# Substitutions in a nanobody against a DUF7742 protein

A surface made of alanine, methionine and leucine on a helix, bordered by loop prolines and a few polar side chains, poses a mixed chemical problem. A binder has to cover nonpolar groups without leaving the polar ones buried and unpaired. Here that surface belongs to a DUF7742 domain-containing protein from Rhodobacterales, and the binder is a 112-residue nanobody (VHH).

Target sequence, possibly one domain of the protein: MRPVQLADLEIAARVVAAQPAPARRAMVKLLCDQADMADIYRLGCGLAHPKFGTGTLMSAAMKHPQPVKPATSEPAFLTSLALLCAHLGGITPVDM

Starting nanobody: EVQLVESGGGLVQAGGSLRLSCVASGITIANGFLAWYRQPPGNERDWVATIVGGNIYYADSVKGRFTVSRDNAKNTLYLQMNSLEPEDTATYYCWDFFEVIWGQGTLVTVSS

Predicted complex (target, then binder):
Amino acid sequence: MRPVQLADLEIAARVVAAQPAPARRAMVKLLCDQADMADIYRLGCGLAHPKFGTGTLMSAAMKHPQPVKPATSEPAFLTSLALLCAHLGGITPVDM
Amino acid sequence: EVQLVESGGGLVQAGGSLRLSCVASGITIANGFLAWYRQPPGNERDWVATIVGGNIYYADSVKGRFTVSRDNAKNTLYLQMNSLEPEDTATYYCWDFFEVIWGQGTLVTVSS
């Protein structure tokens, strides 16, 4: 995926927080995999992926159902952000 | 070519039961990541239930009343709705996380 910025983390964490707590790890992995697929697609043909976006974590997350309101619980957002950071901390130089 | 088609909606009296179906084509639902959502009239879509990794999770408002199951041979996801209340009136949608696609929805109306 393209380099992750703070705005990517905020948008992705809201989408992850909208999921039931036991599904959040699976959702984190899925969003990151979709951003990676979109990045590979963009590098190959110069176009955004029709399903997964432009190769950023934000663009992949925005393809999923958005919360009706801002995050309903601050703990759910913080937990989801922590799961994202933990997953991304294990991501090695795919972007190279 | 990838489609989700919901069916089984209709008019039911409060306390009644209804089973919804979501038939998938172009994908398989075995080991899938899918959800049921519902949209009450004039409101946004609300999460109902998710199936992922062989596990099923429910919104608090439907726990104990709604049950998700699937039939891999028919490539179909089910939502069994029991003890229906007027507040359950909505268009029900199937969602696939892998393909990022909605079904067309099926209307459920619960009369008091």

All structures and outcomes here are computed predictions, not measurements, and real binding may differ. Residues are numbered sequentially along each chain, not by an antibody scheme. Each design is compared with its parent, the best design so far, beginning with the starting nanobody.

## Isoleucine in place of Phe33, tyrosine in place of Phe97, proline in place of Val100

The binder's Phe33, in CDR1, lies against target Ala26, Met27 and Leu30. In CDR3, Phe97 touches target Gln19, Met27 and His64, and Val100 meets target Lys51, Phe52, Lys63 and His64. With these three substitutions, the nanobody ends up binding far worse in the prediction. No reliable pose emerges, and this design alone cannot show which substitution is responsible. The parent stays.

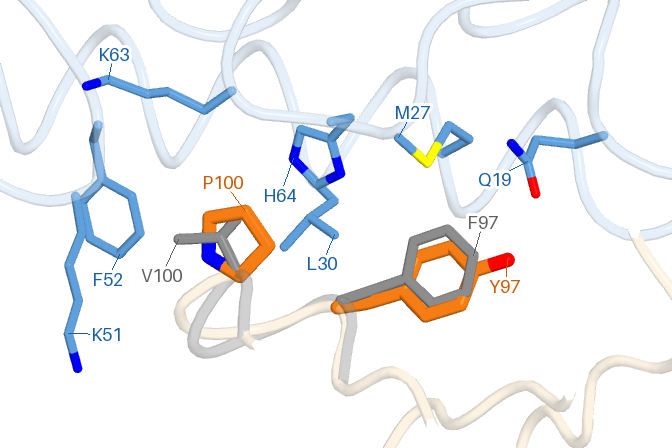
Tyrosine at 97 and proline at 100, laid onto the parent's pose near target Met27, Phe52 and His64, with old side chains gray, new ones orange and target residues blue. Throughout, dashed lines are the polar contacts of just the one model drawn; some don't hold up in repeat predictions, and the text doesn't count them.

## Isoleucine in place of Phe97

Besides touching target Gln19, Met27 and His64, the binder's Phe97 makes a backbone hydrogen bond to target Gln34. With isoleucine there, the predicted hold on the target loosens sharply. The nanobody cannot be placed with confidence, so Phe97 remains. A side chain branched next to the backbone may fit poorly in a space that suits a flat ring.

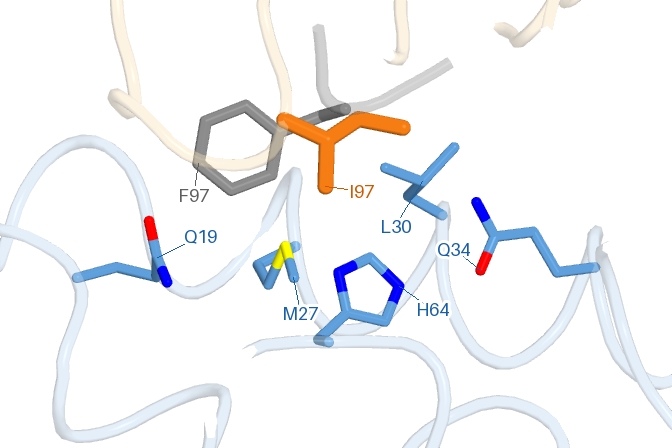
Isoleucine in place of Phe97, with target Gln19, Met27, Gln34 and His64.

## Proline in place of Val100

The binder's Val100 rests against target Lys51, Phe52, Lys63 and His64. Given proline alone, modelled binding drops steeply. The pose is uncertain, and valine is kept. Proline restricts the backbone and removes an amide hydrogen, which may distort CDR3.

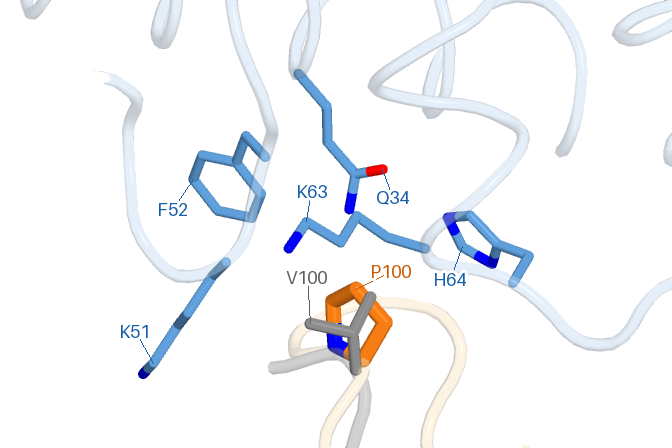
Proline in place of Val100, with target Lys51, Phe52, Lys63 and His64.

## Tyrosine in place of Ala30, phenylalanine in place of Trp95, tyrosine in place of Phe98

The binder's Ala30, in CDR1, has no consistent target contact. In CDR3, Trp95 covers target His64 and Pro65, while Phe98 touches target Leu30 and hydrogen-bonds through its backbone to target Gln34. With all three substitutions, predicted binding comes out stronger than for the parent, and this design takes over that role.

Tyr30 still makes no steady contact, Phe95 keeps only Pro65, and Tyr98 repeats the contacts of phenylalanine. These contacts do not explain the gain, and no single substitution can be credited.

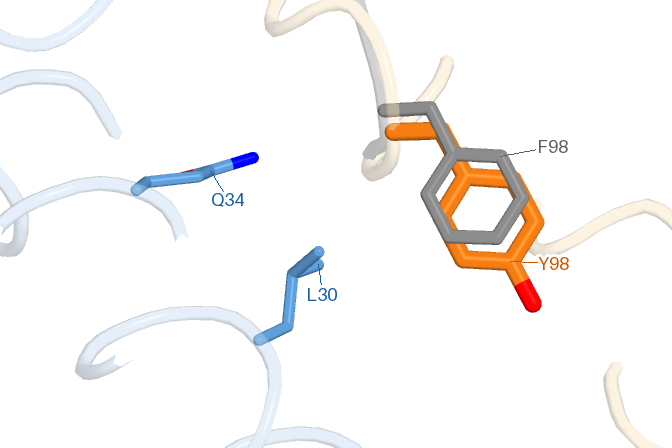
Tyrosine in place of Phe98, with target Leu30 and Gln34.

## Alanine in place of Tyr98

The parent's Tyr98 leans on target Leu30, with its backbone bonded to target Gln34. If alanine is introduced, the computed verdict for binding is impairment. The hydrogen bond survives but the Leu30 contact disappears, suggesting that the ring contributes useful packing. Tyr98 stays.

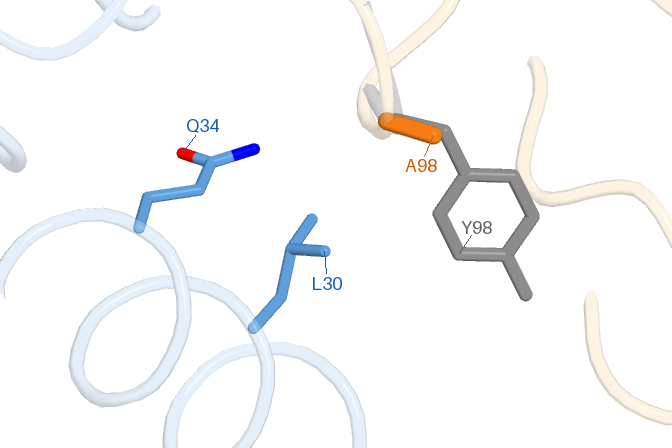
Alanine in place of Tyr98, with target Leu30 and Gln34.

## Tryptophan in place of Phe95

The parent's Phe95 touches only target Pro65. Once tryptophan is restored, the modelled interaction is strengthened. The larger ring system reaches target His64 again as well as Pro65, which probably accounts for the gain. This design becomes the parent and differs from the start only by Tyr30 and Tyr98. The earlier improvement therefore seems to come from one or both tyrosines, in spite of Phe95.

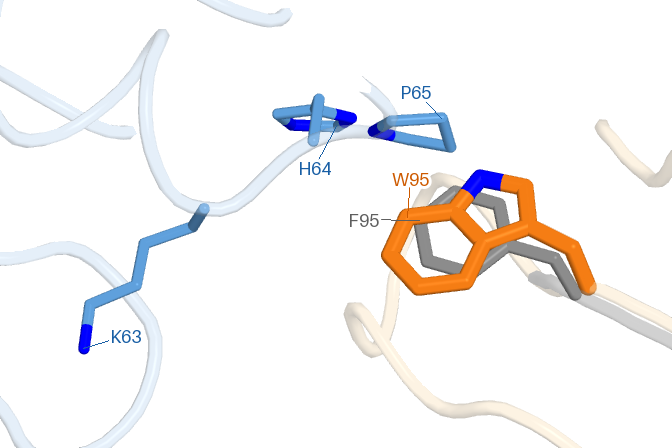
Tryptophan in place of Phe95, with target Lys63, His64 and Pro65.

## Leucine in place of Tyr98

This substitution puts a branched aliphatic side chain where the binder's Tyr98 meets target Leu30 and Gln34. The nanobody ends up with far worse predicted binding, so tyrosine is retained. Leu98 keeps both the packing and the backbone hydrogen bond, and the contacts do not explain why it fares worse than alanine. Shape may matter more here than hydrophobicity alone.

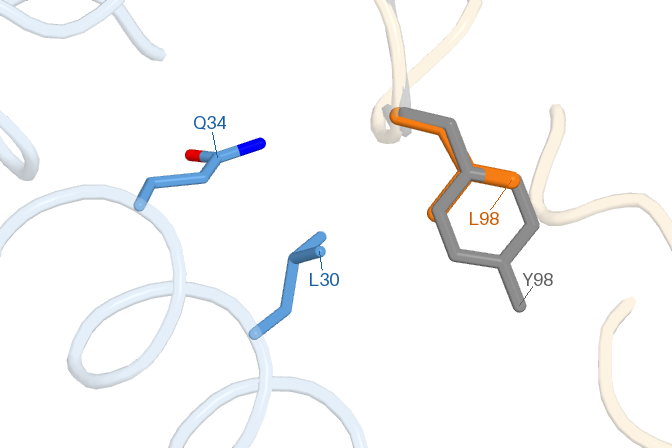
Leucine in place of Tyr98, with target Leu30 and Gln34.

## Leucine in place of Phe97

The binder's Phe97 sits among target Gln19, Met27 and His64. With leucine, the computed hold on the target loosens greatly. No dependable pose is found, and the parent stays. Like isoleucine, leucine is nonpolar but lacks the aromatic face that may pair well with methionine sulfur and a histidine ring.

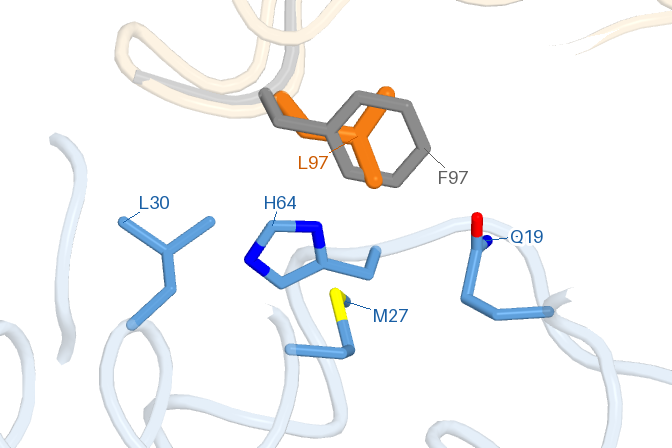
Leucine in place of Phe97, with target Gln19, Met27, Leu30 and His64.

## Serine in place of Phe97

Serine puts a small hydroxyl-bearing side chain where the binder's ring spans target Gln19, Met27 and His64. Given this substitution, expected binding drops a long way. The pose is again unreliable, and Phe97 is kept. Serine is probably too short to fill the space or reach a polar partner across it.

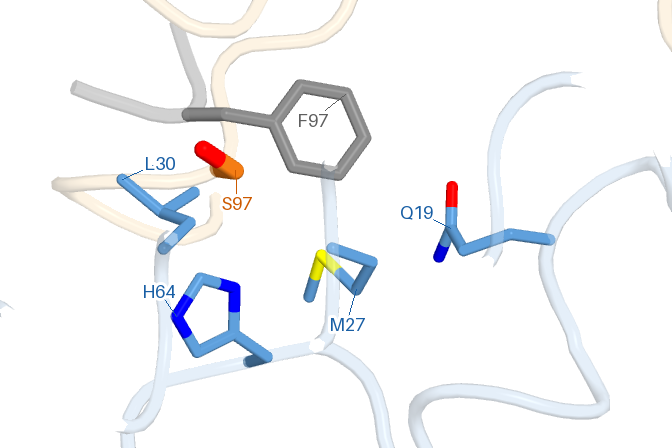
Serine in place of Phe97, with target Gln19, Met27, Leu30 and His64.

## Glutamine in place of Trp95

The binder's Trp95 lies over target His64 and Pro65. With glutamine, predicted binding comes out far weaker than for the parent. There is no trustworthy pose, and tryptophan remains. Aromatic faces pack well against proline, which may explain why phenylalanine costs less here than a flexible amide does.

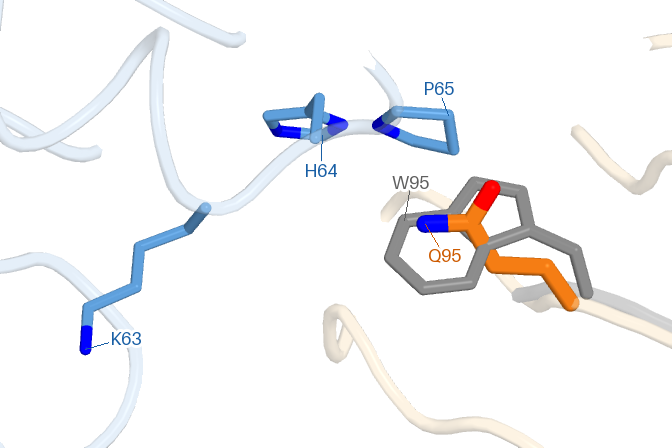
Glutamine in place of Trp95, with target Lys63, His64 and Pro65.

## Glutamine in place of Phe97

Here an amide replaces the binder's ring next to target Gln19, Met27 and His64. If glutamine is introduced, the prediction is impaired binding, so the parent stays.

Gln97 touches target Met27, Leu30 and His64, keeps the backbone bond to Gln34 and adds a hydrogen bond to His64. It loses Gln19, and the binder's Phe33 loses target Ala26. The new bond may partly make up for the ring, since the penalty is smaller than with leucine, isoleucine or serine.

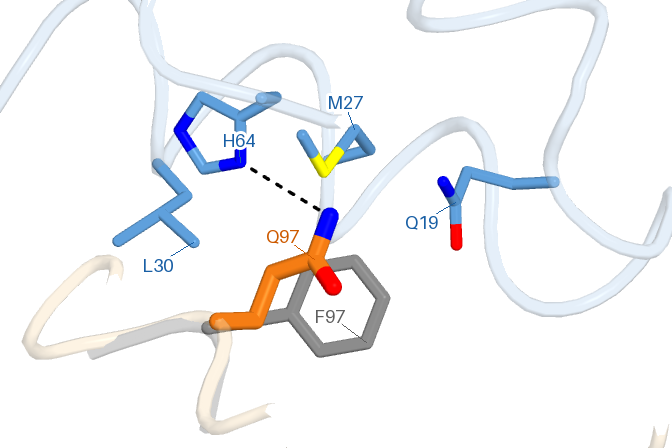
Glutamine in place of Phe97, with target Gln19, Met27, Leu30 and His64.

## Leucine in place of Val52

The binder's Val52, in CDR2, only grazes Ala23 and Ala26 on the target helix. Once leucine is substituted, the predicted interaction is strengthened, and this design becomes the parent. Leu52 settles against both alanines, and the binder's Thr50 gains contact with target Pro20. Alanines project little from a helix, so a longer side chain probably closes a gap that valine leaves.

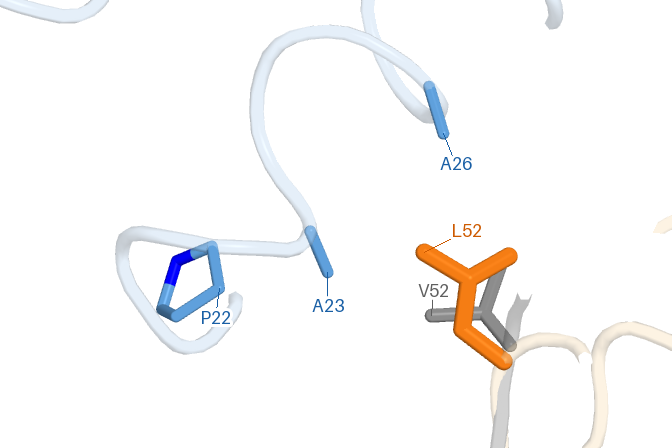
Leucine in place of Val52, with target Pro22, Ala23 and Ala26.

## Glutamine in place of Leu52

The parent's Leu52 covers target Ala23 and Ala26. As for glutamine, the nanobody ends up binding about as well as before in the model. Gln52 keeps only Ala26, while the binder's framework Tyr37 gains a hydrogen bond to target Gln19. That bond may offset the lost packing, or reach may matter more than polarity at 52. Leucine is carried forward.

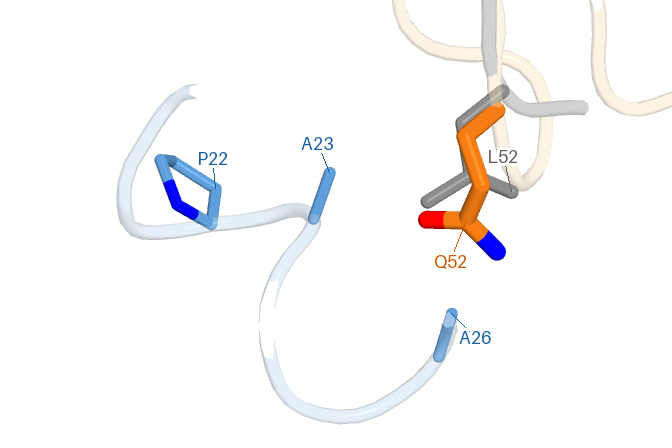
Glutamine in place of Leu52, with target Pro22, Ala23 and Ala26.

## Leucine in place of Phe97, with Leu52 present

In the current parent, Phe97 still touches target Gln19, Met27 and His64. With leucine at 97, the predicted hold again loosens severely, leaving no reliable pose. The added CDR2 packing apparently cannot compensate, and the parent stays.

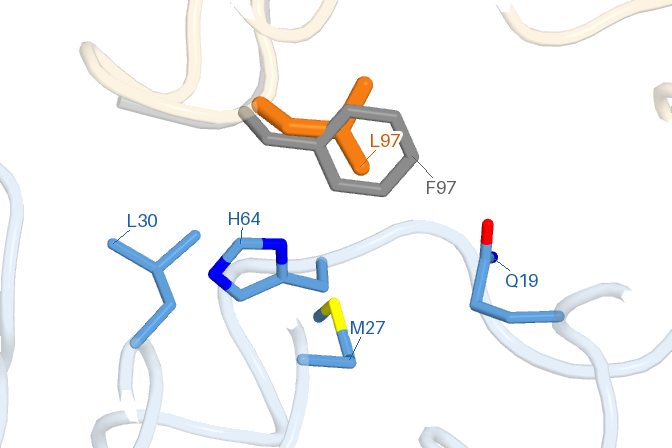
Leucine in place of Phe97, laid onto the parent's pose beside target Gln19, Met27, Leu30 and His64.

## Tryptophan in place of Phe33, phenylalanine in place of Leu52, asparagine in place of Phe97

The binder's Phe33 and Leu52 together cover target Ala23, Ala26, Met27 and Leu30, and Phe97 meets target Gln19, Met27 and His64. Given all three substitutions, computed binding stays about level, and the parent is retained.

Trp33 adds Ala23 to the contacts of Phe33, and Phe52 touches both alanines. Asn97 loses the ring's packing but keeps the backbone bond to target Gln34 and hydrogen-bonds to His64. That bond and the larger rings on the helix may together balance the loss, though their effects cannot be separated.

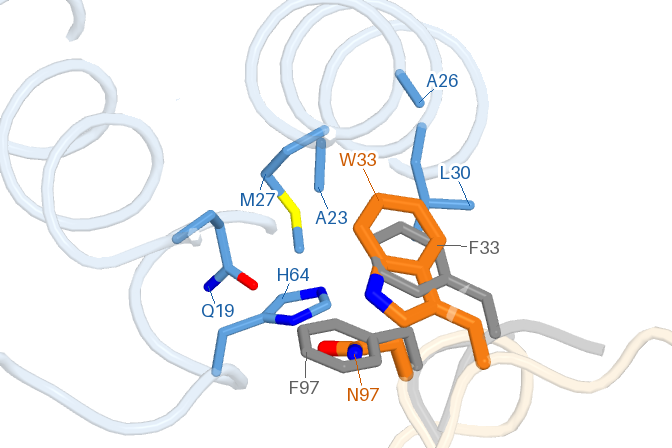
Tryptophan at 33 and asparagine at 97, with target Ala23, Ala26, Met27 and His64.

## Methionine in place of Leu52, tryptophan in place of Tyr57, leucine in place of Phe97

In the binder's CDR2, Leu52 touches target Ala23 and Ala26, and Tyr57 lies on target Pro20 and Pro22. Phe97 contacts target Gln19, Met27 and His64. With these substitutions, modelled binding comes out far weaker than for the parent, and none is kept.

Met52 retains only Ala26, Trp57 keeps both prolines, and Leu97 holds just Met27 and the backbone bond to target Gln34. Elsewhere, the binder's Val100 gains contact with His64 and its Trp102 loses target Pro65. Leu97 is the likeliest cause, given its effect alone.

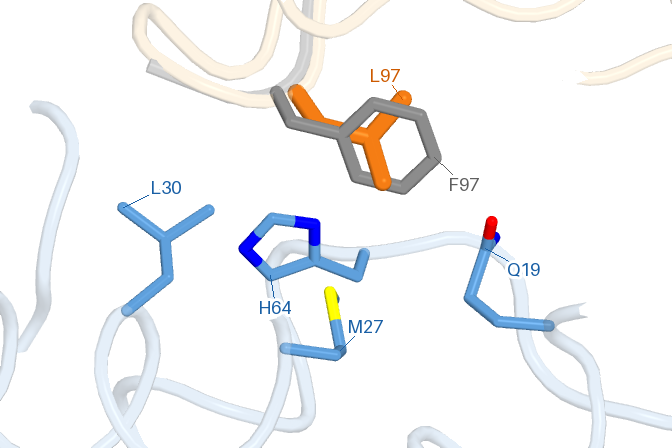
Leucine in place of Phe97, with target Gln19, Met27, Leu30 and His64.

## Tryptophan in place of Tyr57

The binder's Tyr57 rests on target Pro20 and Pro22. If tryptophan alone is introduced, the predicted verdict for binding is essentially no change. Trp57 covers the same prolines, the binder's Tyr37 gains a hydrogen bond to target Gln19, and its Leu52 loses target Ala26. Either ring seems adequate, and tyrosine stays.

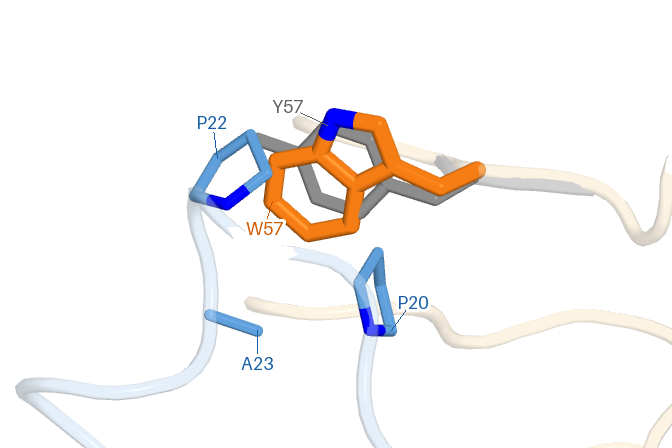
Tryptophan in place of Tyr57, with target Pro20, Pro22 and Ala23.

## The resulting design and what the target wants

The best design overall has tyrosine in place of Ala30, leucine in place of Val52 and tyrosine in place of Phe98. Its predicted binding is far better than that of the starting nanobody, and its interface is modelled with confidence.

Final sequence: EVQLVESGGGLVQAGGSLRLSCVASGITIYNGFLAWYRQPPGNERDWVATILGGNIYYADSVKGRFTVSRDNAKNTLYLQMNSLEPEDTATYYCWDFYEVIWGQGTLVTVSS

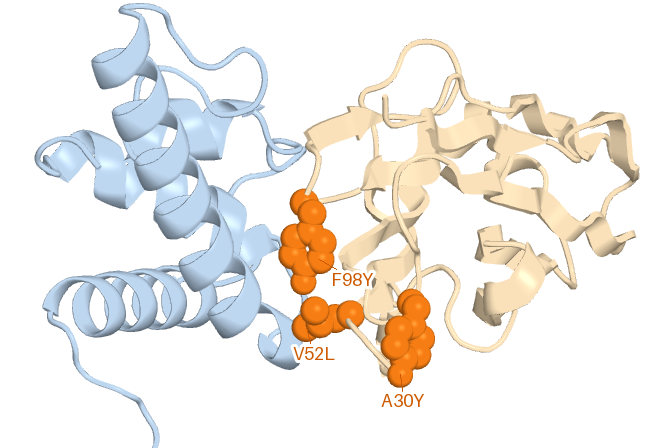
The whole final complex, with the target pale blue, the binder pale orange and side chains that differ from the start as orange spheres.

The predictions favor an aromatic core in CDR3: tryptophan at 95 over target His64 and Pro65, phenylalanine at 97 against Gln19, Met27 and His64, and tyrosine at 98 on Leu30. The backbone at 97 and 98 bonds to target Gln34. Next to them, the binder's Glu99 forms a salt bridge with target Lys51, and Val100 touches target Phe52 and Lys63. The benefit of Tyr98 over phenylalanine is never separated from that of Tyr30.

Along the target helix, the favored binder pairs Phe33 with a side chain longer than valine at 52, where leucine and glutamine do about equally well. Tyrosine or tryptophan at 57 suits target Pro20 and Pro22. The framework's Tyr37, Trp47 and Trp102 also cover target prolines, although no substitution tests them.

The predictions disfavor proline at 100, phenylalanine or glutamine at 95, alanine or leucine at 98, and leucine, isoleucine or serine at 97. An amide at 97 can hydrogen-bond to target His64, but it matches the parent only as asparagine accompanied by larger rings at 33 and 52.